# Sequence edits in a minibinder against a cysteine proteinase inhibitor

Target, a plant cysteine proteinase inhibitor: MDTTDMKKLEMEEEDEEEEILGGIFEVEGSQSDPTINSLARFAVDQHSKKENAIVEFVKVVNAKIQDVAGVLYYITLEAKVGEKVNVYEAKIWEQSWLDLKELTEFKLVGDAPSVDSGKKA

Starting binder, 83 residues: SNVTLEEVKEKSHELAEEILSYEPARLFNKVMEKAFKVIKNGEPLSEELDKALDDLVEKMIPEVKEHTKELADLIKQYIREQN

Modelled complex:
Amino acid sequence: MDTTDMKKLEMEEEDEEEEILGGIFEVEGSQSDPTINSLARFAVDQHSKKENAIVEFVKVVNAKIQDVAGVLYYITLEAKVGEKVNVYEAKIWEQSWLDLKELTEFKLVGDAPSVDSGKKA
Amino acid sequence: SNVTLEEVKEKSHELAEEILSYEPARLFNKVMEKAFKVIKNGEPLSEELDKALDDLVEKMIPEVKEHTKELADLIKQYIREQN
Repeated sequence: MDTTDMKKLEMEEEDEEEEILGGIFEVEGSQSDPTINSLARFAVDQHSKKENAIVEFVKVVNAKIQDVAGVLYYITLEAKVGEKVNVYEAKIWEQSWLDLKELTEFKLVGDAPSVDSGKKA
Repeated sequence: SNVTLEEVKEKSHELAEEILSYEPARLFNKVMEKAFKVIKNGEPLSEELDKALDDLVEKMIPEVKEHTKELADLIKQYIREQN
């Protein structure tokens, strides 16, 4: 017989959505990764300009990537305001086909001592 | 009227904002990467890319399907005008 039974045992490519939709992945070695550090400095610089404030990048703590329309980077970083070092999470949206990066969120991580800046900022 | 690269870039950005994290985003990313690689390299419109753009339109969520077709048509037209 010809081809009859190459049926189901063949890799069923149902829904070839094998790519993880919206999956979030840790970036290994993010603390010393040049690309992640560059994005972190970009985030702090953009935030400082937006708030007209002096915010000093200290270091990357970790980073995650999420596939969206483009790529979302979630970077946990330390930055200094005055003499206080705080922990922040920055979201950066990249559309690689446009060579475009946008800071979409920059927020104090909830476990840091509260500054309660939400009252003003 | 000729399509400019700036028009293509702008429409891709607008569509990306509309779909951001919806399920078709992954397909959108794949097609955009392929299309802009063709554009960057100055390559002609391949059958593969032509079909991928049509497939993207077909699978896009209803709210933005018309905008997706506009983008797909802009991309094809731009590439054709560049040879």

The site comprised two stretches of the target. One ran from Gln66 to Leu72 and included the Val68-Ala69-Gly70 loop. The other ran from Lys91 to Glu102, with strand residues flanking a helical turn of Ser96, Trp97 and Leu98. The binder faced them with helices 1 and 2 and their connecting loop. All structures and outcomes here were computed, not measured in a laboratory.

## 1. Tyr22Ser + Arg26Leu

With Tyr22Ser + Arg26Leu, the binder was predicted to outperform the starting design. On helix 2, Arg26 had only grazed target Glu16 and Glu19, whereas leucine packed against target Asp67. Binder loop position 22 made no lasting contact as either residue. The new packing may have helped, but neither edit was tested alone. Both were kept, making this the current lead.

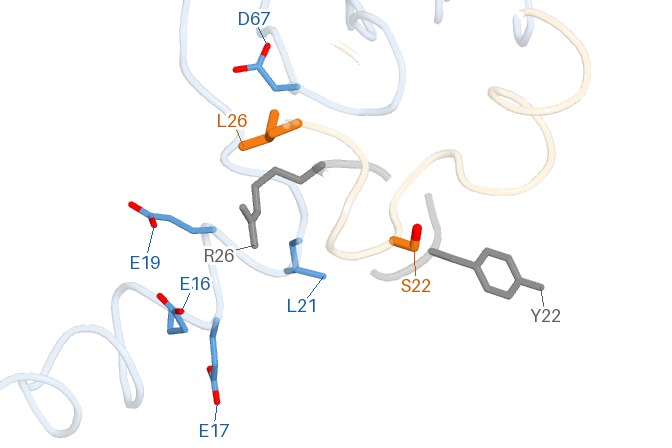
Arg26Leu and Tyr22Ser with target Glu16, Glu19 and Asp67, showing old side chains in gray, new ones in orange and target residues in blue. Dashes in these pictures mark polar contacts in a single prediction; a bond that most other predictions lack is treated as absent in the text.

## 2. His13Asn + Phe36Met

His13Asn + Phe36Met produced far weaker predicted binding than the current lead. On helix 1, His13 had hydrogen-bonded to target Gln95 and Glu102 while lying against Leu98 and Leu100. On helix 2, Phe36 had covered target Trp97 and Leu98. The variant could not be placed reliably, so the likely cause, losing two well-fitted rings, remained an inference.

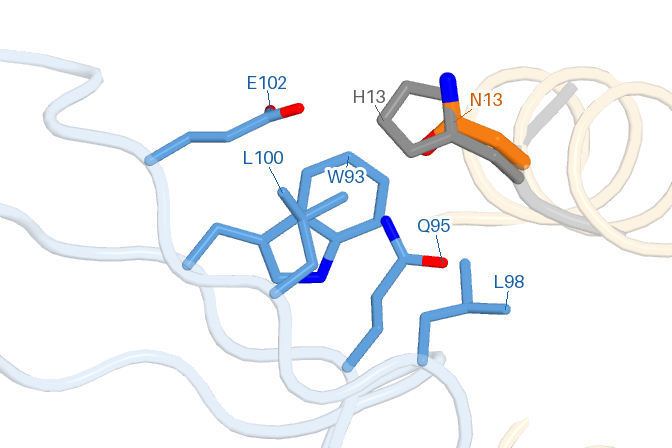
His13Asn, overlaid on the earlier pose, with target Gln95, Leu98, Leu100 and Glu102.

## 3. Glu17His + Ala25Gly

Modelled binding of Glu17His + Ala25Gly was weaker than that of the current lead. Histidine preserved the contact between helix 1 and target Trp93, but glycine on helix 2 hardly reached target Val68 and Ala69, where alanine's methyl had sat. Despite new packing elsewhere, binder Leu20 lost its backbone hydrogen bond to target Ala69. Glycine may have loosened this corner.

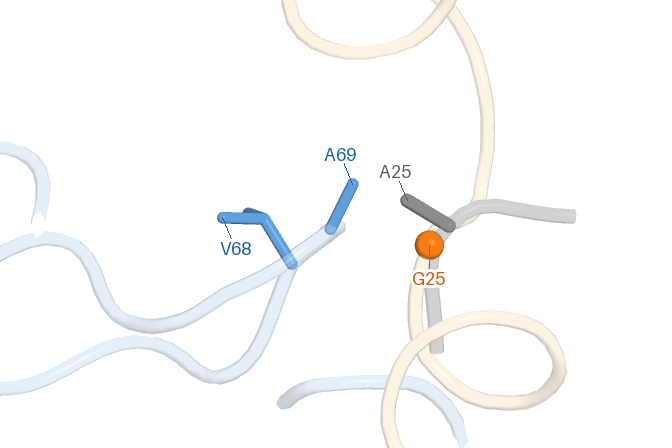
Ala25Gly with target Val68 and Ala69, the old binder overlaid on the new pose.

## 4. Glu10Lys + Leu26Arg

The Glu10Lys + Leu26Arg variant was expected to lose affinity relative to the current lead. Arginine added a salt bridge to target Asp67, while position 10 on helix 1 had no stable contact before or after. However, the backbone bond between binder Leu20 and target Ala69 disappeared again, perhaps outweighing the new charge pair.

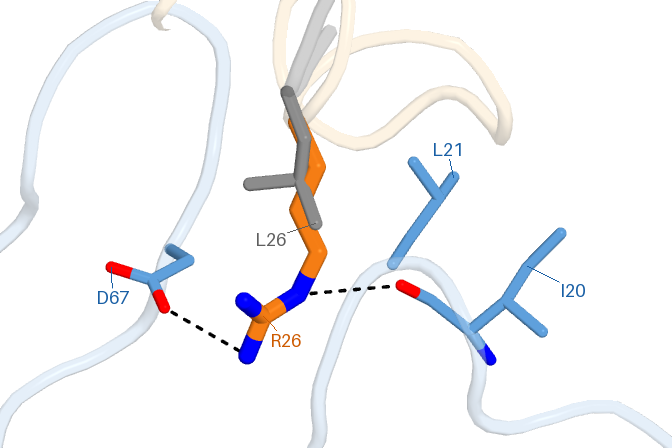
Leu26Arg with target Ile20, Leu21 and Asp67.

## 5. Lys9Asn + Phe28Leu

Introduced into the current lead, Lys9Asn + Phe28Leu was a predicted setback. On helix 1, asparagine still touched target Leu98, as lysine had. On helix 2, Phe28 had spanned target Ala69 and Trp97, but leucine merely brushed Ala69. Binder His13 and Ile19 also lost packing. Leucine was probably too small to bridge the two halves of the site.

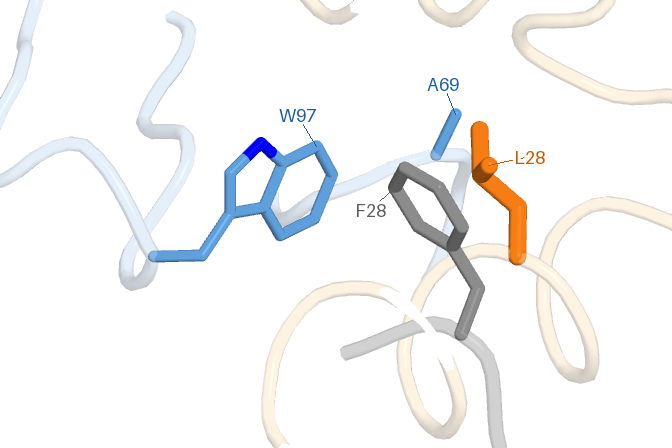
Phe28Leu with target Ala69 and Trp97.

## 6. Ala16Ile + Phe28Thr

Ala16Ile + Phe28Thr was computed to bind far more loosely than the current lead, and no dependable complex emerged. Ala16 on helix 1 had sat against target Trp93, where a branched isoleucine might not fit. Threonine meanwhile removed the ring between target Ala69 and Trp97. Either edit could have been responsible.

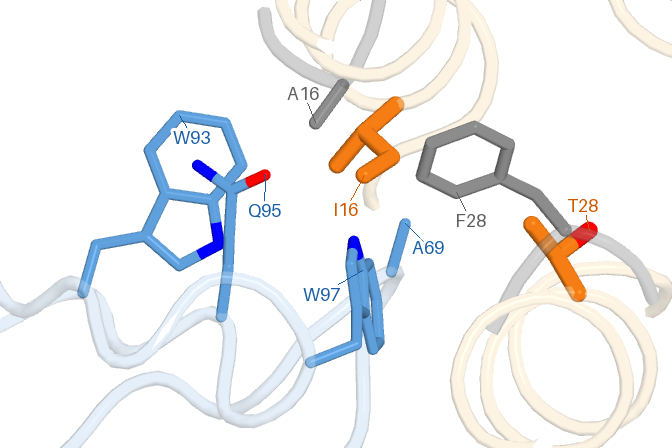
Ala16Ile and Phe28Thr with target Ala69, Trp93, Gln95 and Trp97.

## 7. Met32Thr + Phe36Met

With Met32Thr + Phe36Met, the binder was predicted to underperform the current lead by a wide margin. Met32 and Phe36, a turn apart on helix 2, had both pressed against target Trp97. The new binding geometry was uncertain, but shortening one side chain and removing the other's ring plausibly left that large indole poorly covered.

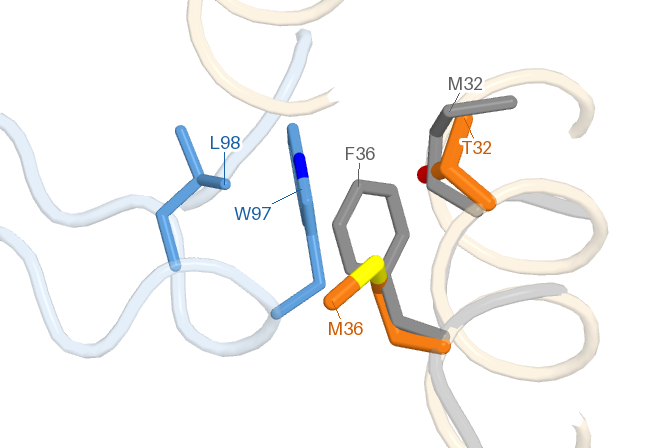
Met32Thr and Phe36Met, overlaid on the earlier pose, with target Trp97 and Leu98.

## 8. Glu33Met

Glu33Met left predicted binding about level with the current lead. This helix 2 position exchanged a hydrogen bond to target Ser96 for nonpolar contact with target Trp97. Elsewhere, binder His13 gained some packing and Leu26 lost some. The changes apparently balanced, and the edit was not kept.

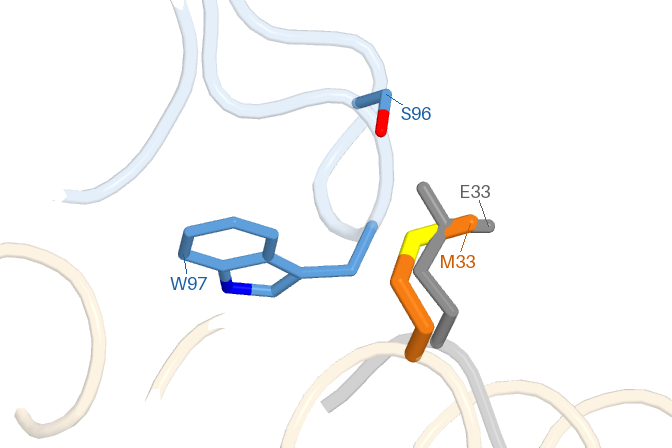
Glu33Met with target Ser96 and Trp97.

## 9. Ala25Glu

For Ala25Glu, computed binding was far weaker than that of the current lead. Alanine had nestled against target Val68 and Ala69. No trustworthy pose was obtained with glutamate, which probably brought too much bulk and a poorly solvated charge into a tight, nonpolar spot.

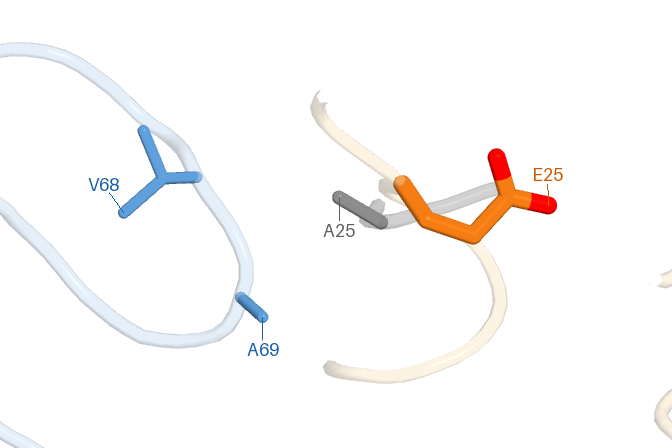
Ala25Glu, overlaid on the earlier pose, with target Val68 and Ala69.

## 10. Phe36Val

The Phe36Val variant was expected to lose a great deal of affinity against the current lead. Valine still met target Trp97 but no longer reached Leu98. Binder His13 also lost its hydrogen bond and packing with target Gln95, and binder Leu26 left target Asp67. This suggested that the phenyl ring helped seat the wider interface.

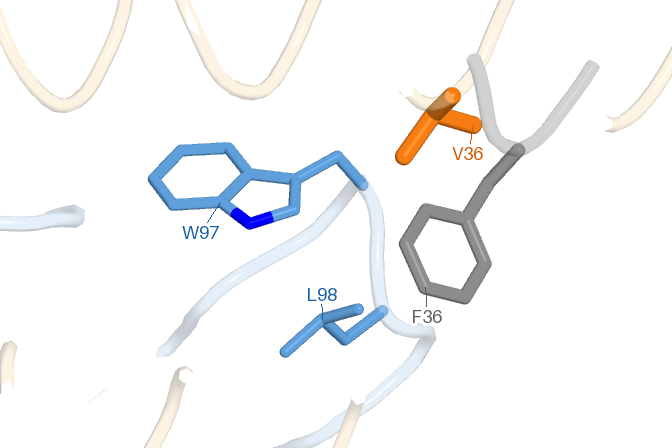
Phe36Val with target Trp97 and Leu98.

## 11. Phe36Asn

Placed in the current lead, Phe36Asn was a setback for modelled binding. Asparagine likewise kept target Trp97 and lost Leu98, while the binder's hydrogen bonds to target Gln95 and Ser96 broke. Insufficient reach fitted both replacements, although the contacts did not explain why polar asparagine cost less than valine.

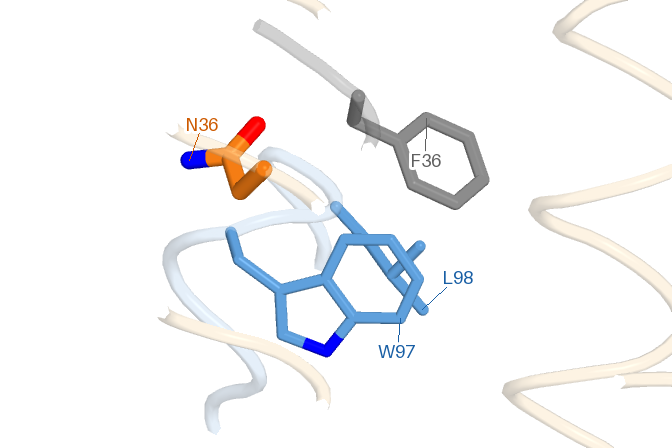
Phe36Asn with target Trp97 and Leu98.

## 12. Ser21Tyr + Leu26Arg

Ser21Tyr + Leu26Arg was predicted to bind more tightly than the current lead. In the binder's loop, Ser21 had only skimmed target Val68, whereas tyrosine lay against both Val68 and Leu72. Binder position 26 lost its steady contact with target Asp67. An aromatic ring covering this hydrophobic patch was the likelier explanation, though it was not tested alone. Both edits were carried forward.

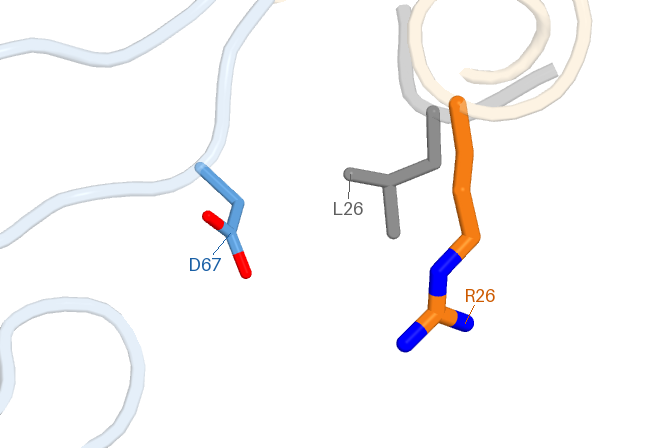
Leu26Arg with target Asp67.

## 13. Phe28Trp + Asn29Leu

With Phe28Trp + Asn29Leu, the binder fell far below the current lead in the predictions. Tryptophan retained contact with target Ala69 and Trp97. On helix 2, Asn29 had hydrogen-bonded to the backbone of target Val68 and Gly70; leucine offered only packing, against target Gly70 and Trp97. Binder Glu17 also came near the like-charged target Glu102. Unpaired backbone groups, added bulk and repulsion could each have contributed.

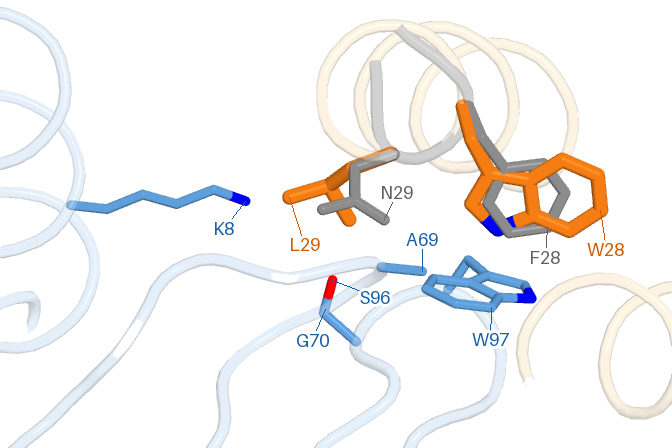
Phe28Trp and Asn29Leu with target Ala69, Gly70 and Trp97, the old binder overlaid on the new pose.

## 14. Val64Ala

Val64Ala produced tighter predicted binding than the current lead and was kept. Neither residue at this helix 4 position made a lasting contact with the target, so the contacts did not explain the gain. An effect on the binder's own fold was one possibility.

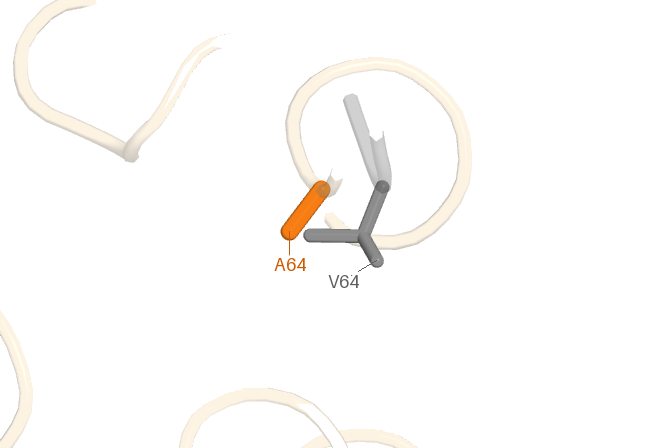
Val64Ala, with no target residue near enough to draw.

## 15. Phe28Tyr + Glu33Gly

Modelled binding of Phe28Tyr + Glu33Gly was weaker than that of the current lead. Tyrosine still spanned target Ala69 and Trp97, but glycine gave up the hydrogen bond to target Ser96, and binder His13 and Ala16 lost some packing. Glycine may have destabilized helix 2, or the added hydroxyl may have shifted the fit.

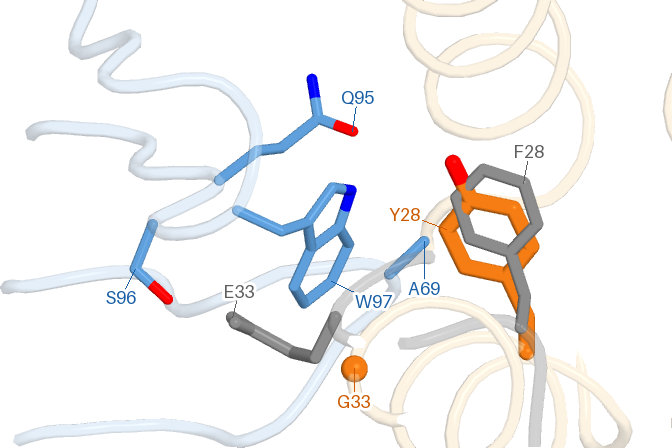
Phe28Tyr and Glu33Gly with target Ala69, Gln95, Ser96 and Trp97.

## 16. Tyr21Leu + Phe36Met

The Tyr21Leu + Phe36Met variant was expected to lose affinity relative to the current lead. Leucine kept target Val68 but missed Leu72, and methionine kept target Trp97 but missed Leu98. Each aromatic ring had covered two target residues where its replacement covered one, which probably accounted for the drop.

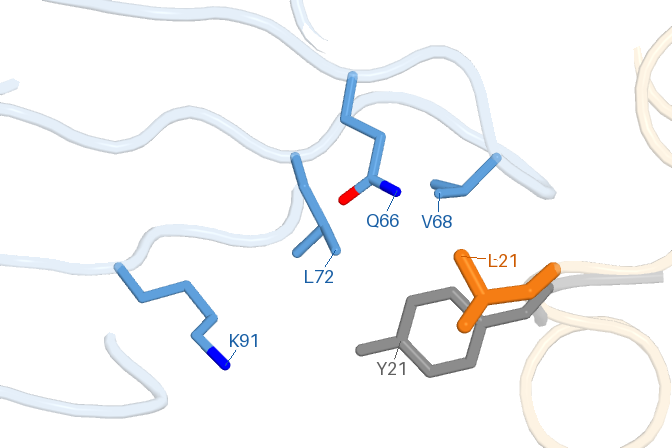
Tyr21Leu with target Gln66, Val68, Leu72 and Lys91.

## What the target wants from a binder

The best design was variant 14, with far better predicted binding than the start. Its net edits were Ser21Tyr + Tyr22Ser + Val64Ala. Position 26 had returned to arginine, which rested against target Asp67 in this confidently modelled complex.

Final sequence: SNVTLEEVKEKSHELAEEILYSEPARLFNKVMEKAFKVIKNGEPLSEELDKALDDLVEKMIPEAKEHTKELADLIKQYIREQN

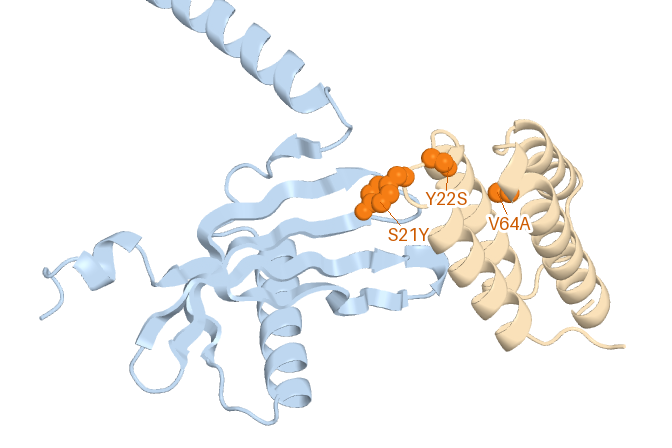
The final complex, with the target in pale blue, the binder in pale orange and side chains differing from the start as orange spheres.

The predictions favored broad hydrophobic cover: binder Phe28, Met32 and Phe36 around target Trp97, with Phe36 also reaching target Leu98, and binder Tyr21 over target Val68 and Leu72. They favored alanine at binder positions 16 and 25, against target Trp93 and the Val68-Ala69 loop. The best designs also kept hydrogen bonds from binder His13 to target Gln95 and Glu102, and from binder Asn29 and the Leu20 backbone to the target loop's backbone. Binder position 33 accepted glutamate or methionine.

Single edits argued most directly against a smaller side chain at binder position 36 or a large, charged one at 25. Paired edits suggested, less firmly, avoiding glycine in helix 2 and leaving His13, Phe28 and Asn29 in place.